# An antibody Fv against an Hpt domain from Paracoccus sulfuroxidans

The binder covered a helical surface of an Hpt domain-containing protein from Paracoccus sulfuroxidans, where leucine and phenylalanine side chains lay among glutamates and other polar residues. All structures and outcomes here were computational predictions, and none was checked by experiment.

Target sequence: MIDWARIVELRDEVGEEEFSPLLELFLDEIESVIMRLPHNDADRMWRDLHFLKGCARNLGFRSLGCLCEAGERQCARNPLAGLRIADVLSCYAESKLLLMRDLSRHDLSQPQARPA

Starting Fv: VH: EVQLQESGPSLVKPSQTLSLTCSVTGDSITSSEWSWIRKFPGNKLEYMGYIDSSGGTGYHPSLKSRISITRDTSKNQHYLQLSSVTTEDTATYYCANLQKNYWGEGTLVTVSA VL: DIVLTQSPATLSVTPGDSVSLSCRASQSVGFFLHWYQQKSHESPRLLIKYIKFRSSGIPSRFSGSGSGTDFTLSINSVETEDFGMYFCQQSNDDLPTFGGGTKLEIK

This is the structural model for those sequences.
Amino acid sequence: MIDWARIVELRDEVGEEEFSPLLELFLDEIESVIMRLPHNDADRMWRDLHFLKGCARNLGFRSLGCLCEAGERQCARNPLAGLRIADVLSCYAESKLLLMRDLSRHDLSQPQARPA
Amino acid sequence: EVQLQESGPSLVKPSQTLSLTCSVTGDSITSSEWSWIRKFPGNKLEYMGYIDSSGGTGYHPSLKSRISITRDTSKNQHYLQLSSVTTEDTATYYCANLQKNYWGEGTLVTVSA
Amino acid sequence: DIVLTQSPATLSVTPGDSVSLSCRASQSVGFFLHWYQQKSHESPRLLIKYIKFRSSGIPSRFSGSGSGTDFTLSINSVETEDFGMYFCQQSNDDLPTFGGGTKLEIK
Repeated sequence: MIDWARIVELRDEVGEEEFSPLLELFLDEIESVIMRLPHNDADRMWRDLHFLKGCARNLGFRSLGCLCEAGERQCARNPLAGLRIADVLSCYAESKLLLMRDLSRHDLSQPQARPA
Repeated sequence: EVQLQESGPSLVKPSQTLSLTCSVTGDSITSSEWSWIRKFPGNKLEYMGYIDSSGGTGYHPSLKSRISITRDTSKNQHYLQLSSVTTEDTATYYCANLQKNYWGEGTLVTVSA
Repeated sequence: DIVLTQSPATLSVTPGDSVSLSCRASQSVGFFLHWYQQKSHESPRLLIKYIKFRSSGIPSRFSGSGSGTDFTLSINSVETEDFGMYFCQQSNDDLPTFGGGTKLEIK
């Protein structure tokens, strides 16, 4: 479901101070696109699935990335055969839940007023 | 730590095939997408192509007819082949993982008669 | 294929000057726009990821901004170690591309 090694790589790449804002950027962008699905236009659907795949892979949402890739391929072969949007929503919701639940277990939580 | 090392001949004659190896240590080549990038004289960078975790490839359109990127997962290596080279293919060649920010040291390949 | 156009091609400055380097994309790349520095005989060095997030260890004098198709790398108070090539790179399309580069050189 989640590639925690990838998420740790992101934190290490930008440092602890920038990680939480970067994570928020990814989640906000994914949610913005998901809220405007489905499309009647196969080209727009392909572009949105392609963008979601990019976000998911860069963030480490492994299952969402695979689902978006499968949907992207389906749009190219048969524009009328829809990816089930409910599956995309459910996959993202589960991925976000696991991320938020387990972030502290991987020492990825943003320190607030608490010392390290 | 992850290390990428390019290897292969530094001199190739026109019309021949340029063949390079990227040896990866510290990470599995099946866990990510791996790329070849080259730097021309004059300091321009060109993204050449990639091989992804499933073995799928994508290539720069200008190179599509001449390029092949392959791998040997048992050796943890990936390979660049560029056929029908000309002097315009003279460049420093890098293997890289852009997502994880890994870069090899690069290898200069000169195409000369 | 997404074309990234960088300007100026060359920027001559004195250490202590502040500069801005432009990158323009032929179509939207979302937030998948990154900046690299490359000095002679070195591999590219990641400066900034996702428009504005500095790579770990990059000095705070480097900052990025922009959105969609127009992006800027800013260097506040250029130091002698900053001279070299600067490239933008997009990762929104299936095939990544680099800009043509800006050479930052001493005046």

Numbering is sequential along each chain. H: and L: mark the binder's heavy and light chains, and unprefixed residues belong to the target. Each variant was made from and compared with the parent, the best design up to that point.

## L:Phe53Leu and L:Ser55Pro

With L: phenylalanine 53 to leucine and L: serine 55 to proline, predicted recognition of the target was far poorer than in the parent. In CDR-L2, L:Phe53 had rested against Glu18, Pro21, Leu22 and Leu25, while L:Ser55 only grazed Glu13. The variant could not be placed reliably on the target. Leucine may have covered too little of this largely nonpolar patch, or proline may have distorted the loop.

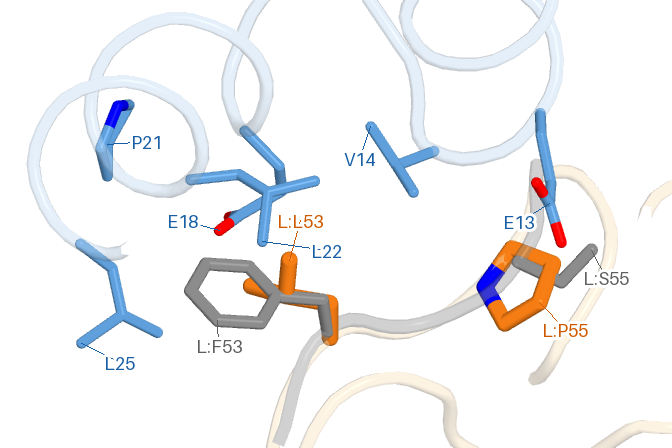
L: phenylalanine 53 to leucine and L: serine 55 to proline near Glu13, Glu18, Pro21, Leu22 and Leu25, with old side chains gray, new ones orange and target residues blue. Here and below, any dashes link polar atoms that lie close in one sampled model; some don't hold up in repeat predictions, and the text doesn't count them.

## L:Phe31His and L:Asp94Gln

As I read the prediction, L: phenylalanine 31 to histidine with L: aspartate 94 to glutamine was a large loss for binding. L:Phe31 in CDR-L1 had lain against Leu25, Phe26, Glu29, Phe51 and Cys55, whereas L:Asp94 in CDR-L3 only brushed His50 and Lys53. No dependable binding geometry emerged. A polar imidazole plausibly suited that greasy surface poorly, though its effect was not isolated.

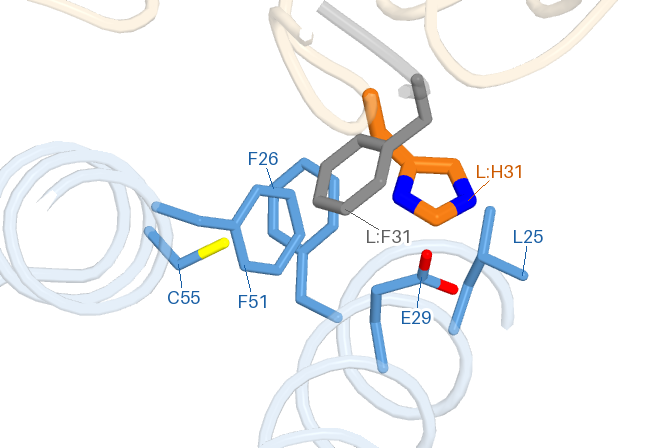
L: phenylalanine 31 to histidine beside Leu25, Phe26, Glu29, Phe51 and Cys55.

## H:Asn101Asp and H:Tyr102Phe

Versus the parent, H: asparagine 101 to aspartate with H: tyrosine 102 to phenylalanine was predicted to bind worse. In CDR-H3, position 101 lost a marginal contact with Glu13, and position 102 made no lasting contact before or after. These contacts explained little, although a new carboxylate near Glu13 could have been repelled.

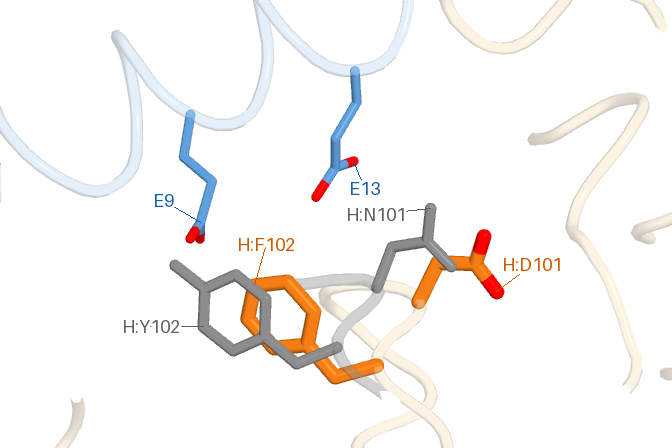
H: asparagine 101 to aspartate and H: tyrosine 102 to phenylalanine, with Glu9 and Glu13.

## L:Phe32Leu and L:Tyr50Arg

The predicted complex bearing L: phenylalanine 32 to leucine and L: tyrosine 50 to arginine was much looser than the parent's. L:Phe32 had covered Phe51, Gly54 and Cys55, and L:Tyr50 had pressed against Leu22 and Phe26 while hydrogen bonding to Asn58. The variant's placement was uncertain. Both rings were gone, and arginine may have brought charge into a site too nonpolar for it.

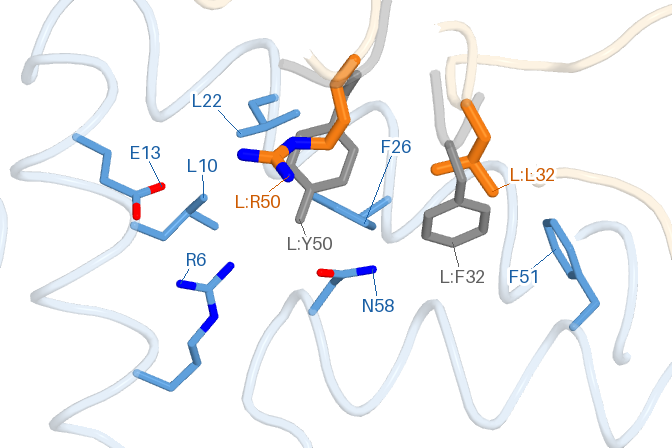
L: tyrosine 50 to arginine and L: phenylalanine 32 to leucine near Leu10, Leu22, Phe26, Phe51 and Asn58.

## H:Gln99Val, L:Phe32Trp, L:Arg54Tyr and L:Asp94Gly

Modeling suggested that H: glutamine 99 to valine, L: phenylalanine 32 to tryptophan, L: arginine 54 to tyrosine and L: aspartate 94 to glycine together greatly loosened binding. H:Gln99 had contacted Arg6 and hydrogen bonded to the Arg57 backbone, while L:Arg54 and L:Asp94 were peripheral. No credible arrangement was found. Valine lacked the polar side chain for that bond, and tryptophan may have crowded Gly54 and Cys55.

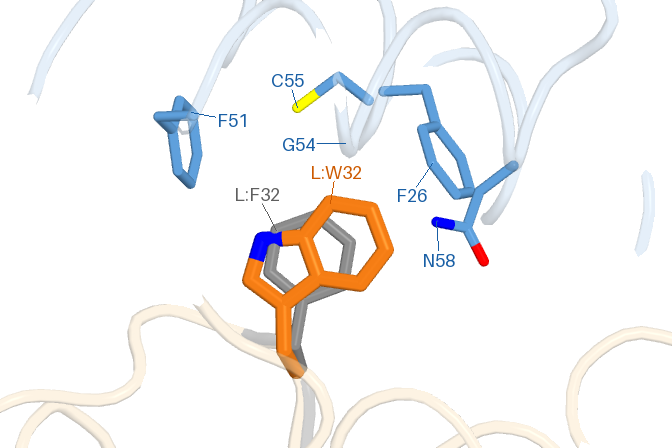
L: phenylalanine 32 to tryptophan, with the variant laid onto the earlier design's pose, beside Phe26, Phe51, Gly54, Cys55 and Asn58.

## L:Asn92Leu and L:Leu95Ile

What L: asparagine 92 to leucine and L: leucine 95 to isoleucine did to predicted binding was improve it. Position 92 in CDR-L3 kept its backbone hydrogen bond to His50, and the leucine added packing against His50 and Phe51. Position 95 stayed clear of the target. The likeliest explanation was new nonpolar contact with those rings at no cost to the backbone bond. Both substitutions were carried forward.

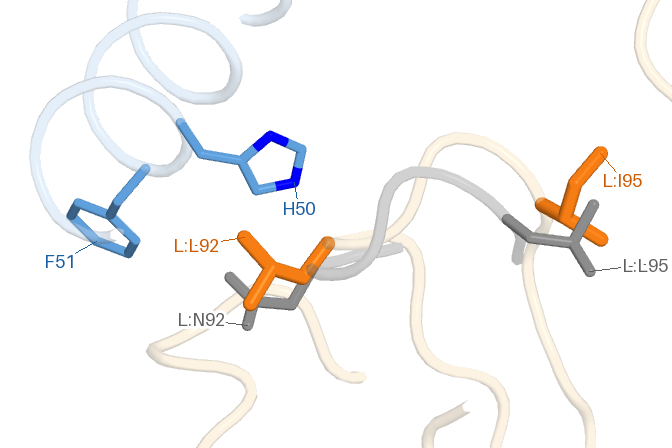
L: asparagine 92 to leucine and L: leucine 95 to isoleucine, with His50 and Phe51.

## H:Lys100Arg, L:Gly30Leu, L:Phe31Met and L:Tyr50Val

With H: lysine 100 to arginine, L: glycine 30 to leucine, L: phenylalanine 31 to methionine and L: tyrosine 50 to valine, computed recognition was far poorer than in the parent. H:Lys100 had formed a salt bridge with Glu9, and L:Gly30 had skimmed Phe51. The variant found no convincing position. Arginine kept the charge and methionine stayed nonpolar, but valine probably could neither replace tyrosine against Leu10, Leu22 and Phe26 nor reach Asn58.

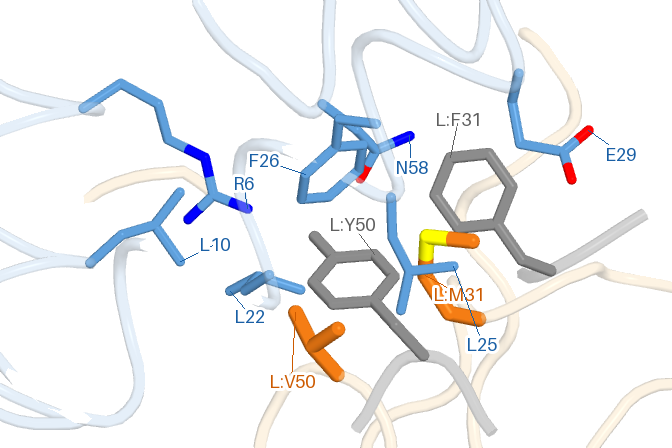
L: phenylalanine 31 to methionine and L: tyrosine 50 to valine near Leu10, Leu22, Leu25, Phe26, Glu29 and Asn58.

## L:Phe31Trp, L:Phe32Tyr, L:Phe53Asn and L:Ser55Asn

To my eye, L: phenylalanine 31 to tryptophan, L: phenylalanine 32 to tyrosine, L: phenylalanine 53 to asparagine and L: serine 55 to asparagine amounted to a large loss for predicted binding. The variant's contacts could not be established. The CDR-L1 rings around Phe51 and Cys55 became bulkier and more polar, while the ring over Pro21, Leu22 and Leu25 gave way to a small amide. Either crowding or lost nonpolar cover could have been responsible.

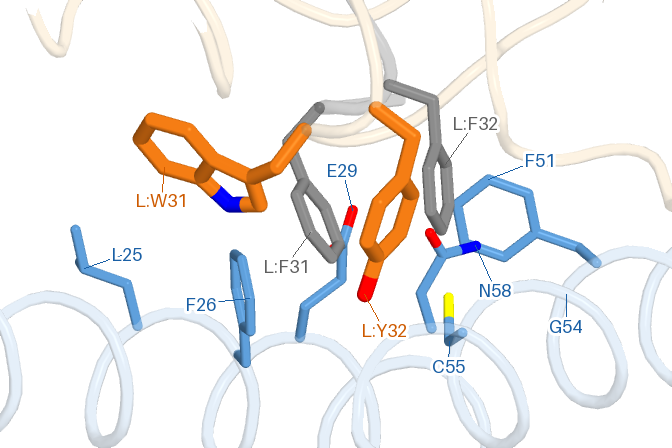
L: phenylalanine 31 to tryptophan and L: phenylalanine 32 to tyrosine near Leu25, Phe26, Phe51, Cys55 and Asn58.

## H:Gln99Arg, H:Lys100Arg, L:Phe31Ile and L:Phe32Leu

Versus the parent, the variant with H: glutamine 99 to arginine, H: lysine 100 to arginine, L: phenylalanine 31 to isoleucine and L: phenylalanine 32 to leucine was expected to bind better. H:Arg99 added contact with Glu9 despite lying near the like charge of Arg6, and H:Arg100 preserved the Glu9 salt bridge. L:Ile31 kept Leu25, Phe26 and Glu29 but released Phe51 and Cys55. L:Leu32 left Phe51 and Gly54 for Phe26, retaining Cys55 and Asn58.

Elsewhere, H:Ser32 gained a hydrogen bond to Glu9, L:Ser91 replaced L:Tyr50 in bonding to Asn58, and L:Ser56 lost its backbone bond to Glu13. Smaller side chains may have let the Fv settle differently, but no substitution could be credited alone. All four were kept. Evidently L:Leu32 and H:Arg100, both seen in earlier losses, were acceptable in this setting.

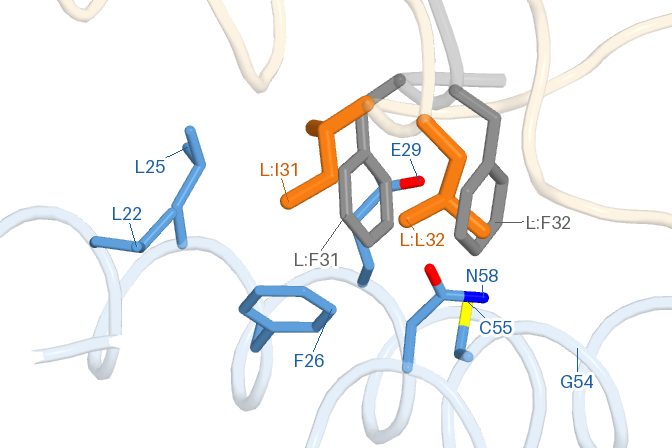
L: phenylalanine 31 to isoleucine and L: phenylalanine 32 to leucine near Leu25, Phe26, Glu29, Cys55 and Asn58.

## H:Ser32Gly and L:Pro96His

The predicted complex bearing H: serine 32 to glycine and L: proline 96 to histidine was tighter than the parent's. Glycine in CDR-H1 gave up the hydrogen bond to Glu9, position 96 had no persistent target contact in either form, and L:Ser91 retained only its backbone bond to Asn58. The contacts did not explain the gain, which may have reflected loop shape. This variant became the parent.

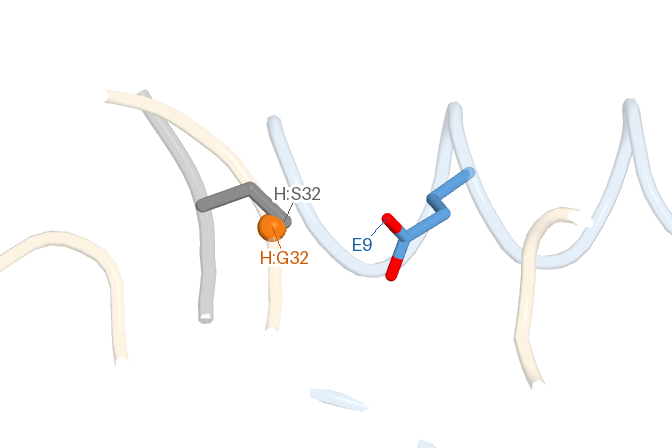
H: serine 32 to glycine beside Glu9.

## H:Arg99Glu and L:Gln27Asn

The modeled complex suggested that H: arginine 99 to glutamate with L: glutamine 27 to asparagine sharply loosened binding. H:Glu99 made a backbone hydrogen bond to Arg6 but lost contact with Glu9, and position 27 lost its faint contact with His50. Glu13 also lost its salt bridge to L:Lys49 and its hydrogen bond to L:Tyr50. The neighboring glutamates seemed to matter more than relieving repulsion with Arg6.

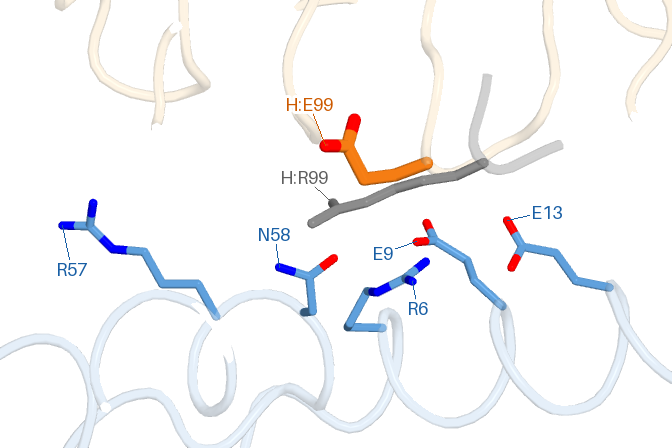
H: arginine 99 to glutamate among Arg6, Glu9, Glu13, Arg57 and Asn58.

## L:Tyr50Arg and L:Ser91Gly

What L: tyrosine 50 to arginine and L: serine 91 to glycine did to computed binding was reduce it greatly. The tyrosine had hydrogen bonded to Arg6 and Glu13 while nestling against Leu10, Val14, Leu22 and Phe26. Arginine formed a salt bridge with Glu13 but kept only Leu22 among those nonpolar partners. Because L:Gly91 preserved the backbone bond to Asn58, the missing ring was the likelier cause.

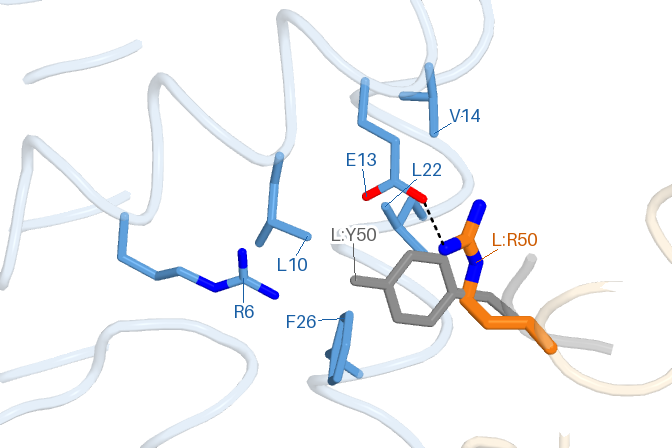
L: tyrosine 50 to arginine among Arg6, Leu10, Glu13, Val14, Leu22 and Phe26.

## L:Phe53Ser and L:Leu92Phe

With L: phenylalanine 53 to serine and L: leucine 92 to phenylalanine, predicted recognition fell far below the parent's. Serine hydrogen bonded to Glu18 but uncovered Val14, Pro21, Leu22 and Leu25. L:Phe92 added His50 to the leucine's contacts with Phe51 and Gly54, while L:Lys49 lost its Glu13 salt bridge. The new contacts apparently could not repay the lost hydrophobic cover and ion pair.

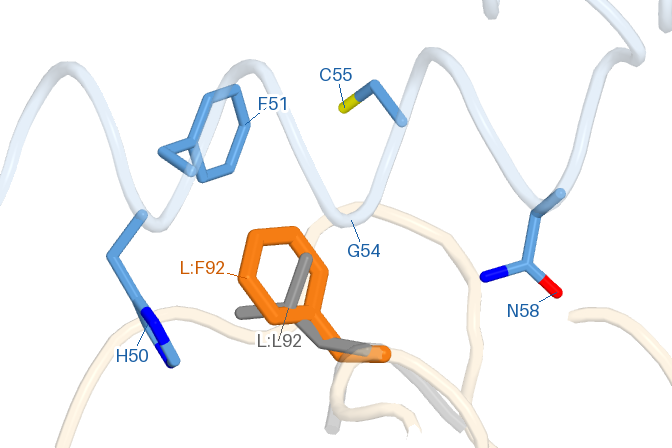
L: leucine 92 to phenylalanine near His50, Phe51, Gly54, Cys55 and Asn58.

## L:Gly30Ser and L:Lys52Pro

The way I saw it, L: glycine 30 to serine with L: lysine 52 to proline was a large predicted loss for binding. Serine gained a hydrogen bond to Glu29 and firmer contact with Phe51, whereas proline lost a glancing contact with Leu25. L:Lys49 traded its Glu13 salt bridge for a bond to that residue's backbone. Direct contacts hardly explained the drop, but removing glycine or adding proline could have strained either loop.

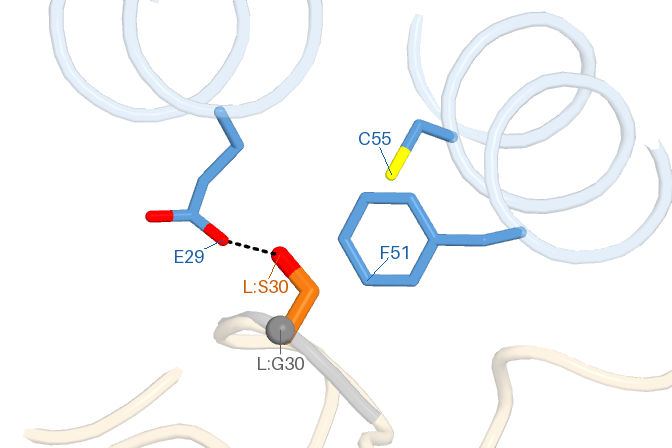
L: glycine 30 to serine beside Glu29, Phe51 and Cys55.

## H:Arg99Trp, L:Ile31Tyr, L:Lys49His and L:Leu92Val

Versus the parent, the variant with H: arginine 99 to tryptophan, L: isoleucine 31 to tyrosine, L: lysine 49 to histidine and L: leucine 92 to valine was predicted to bind far worse. H:Trp99 exchanged Glu9 for Asn58, L:Tyr31 gained no new partners, and L:Val92 no longer reached Gly54. Histidine at framework position 49 lost the Glu13 salt bridge, and L:Tyr50 shifted its hydrogen bond from Glu13 to Asn58. Weaker engagement of the glutamates probably outweighed a new salt bridge between H:Glu33 and Arg57.

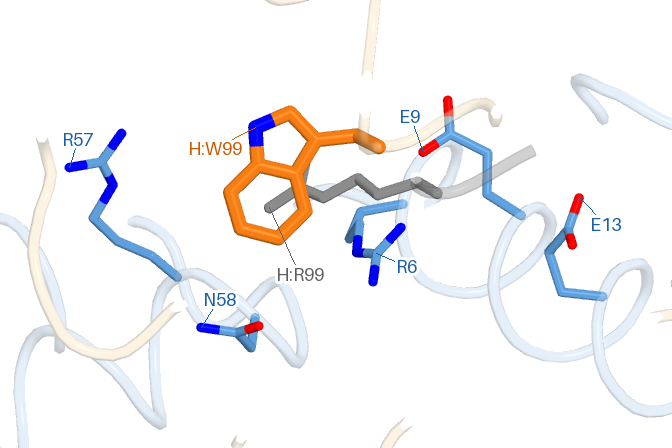
H: arginine 99 to tryptophan among Arg6, Glu9, Glu13, Arg57 and Asn58.

## The resulting design and the target's preferences

The best design carried H:Gly32, H:Arg99, H:Arg100, L:Ile31, L:Leu32, L:Leu92, L:Ile95 and L:His96. It was predicted to bind far better than the starting Fv, with a confidently modeled interface.

Final Fv: VH: EVQLQESGPSLVKPSQTLSLTCSVTGDSITSGEWSWIRKFPGNKLEYMGYIDSSGGTGYHPSLKSRISITRDTSKNQHYLQLSSVTTEDTATYYCANLRRNYWGEGTLVTVSA VL: DIVLTQSPATLSVTPGDSVSLSCRASQSVGILLHWYQQKSHESPRLLIKYIKFRSSGIPSRFSGSGSGTDFTLSINSVETEDFGMYFCQQSLDDIHTFGGGTKLEIK

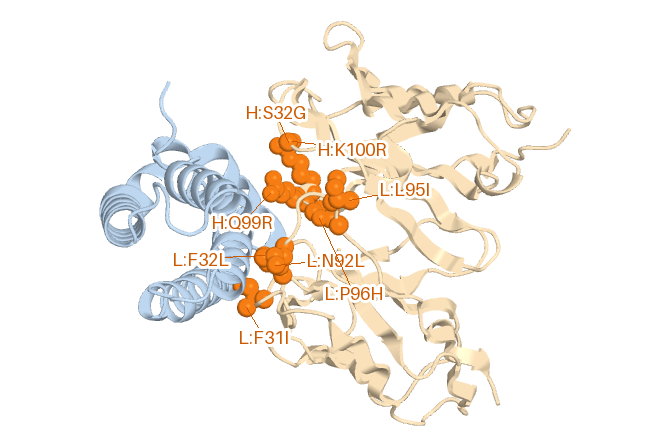
The whole final complex, with the target pale blue, the binder pale orange and side chains that differ from the start as orange spheres.

The predictions favored a hydrophobic center supplied by the light chain. L:Tyr50 paired a ring against Leu10, Val14, Leu22 and Phe26 with hydrogen bonds to Arg6 and Glu13, and L:Phe53 covered Pro21, Leu22 and Leu25. Every variant replacing either ring fared much worse, though always alongside other substitutions. Medium aliphatic side chains suited L:31 and L:32 around Phe26, and L:92 against Phe51.

At the rim, the predictions favored positive side chains facing the glutamates: H:Arg99 and H:Arg100 at Glu9, and L:Lys49 at Glu13. L:Asp93 and L:Asp94 complemented His50 and Arg57, and the L:Ser91 backbone held Asn58. They disfavored variants with acids at H:99 or H:101, bulkier or more polar rings in CDR-L1, proline in CDR-L2, or an isolated polar bond gained at the expense of nonpolar packing.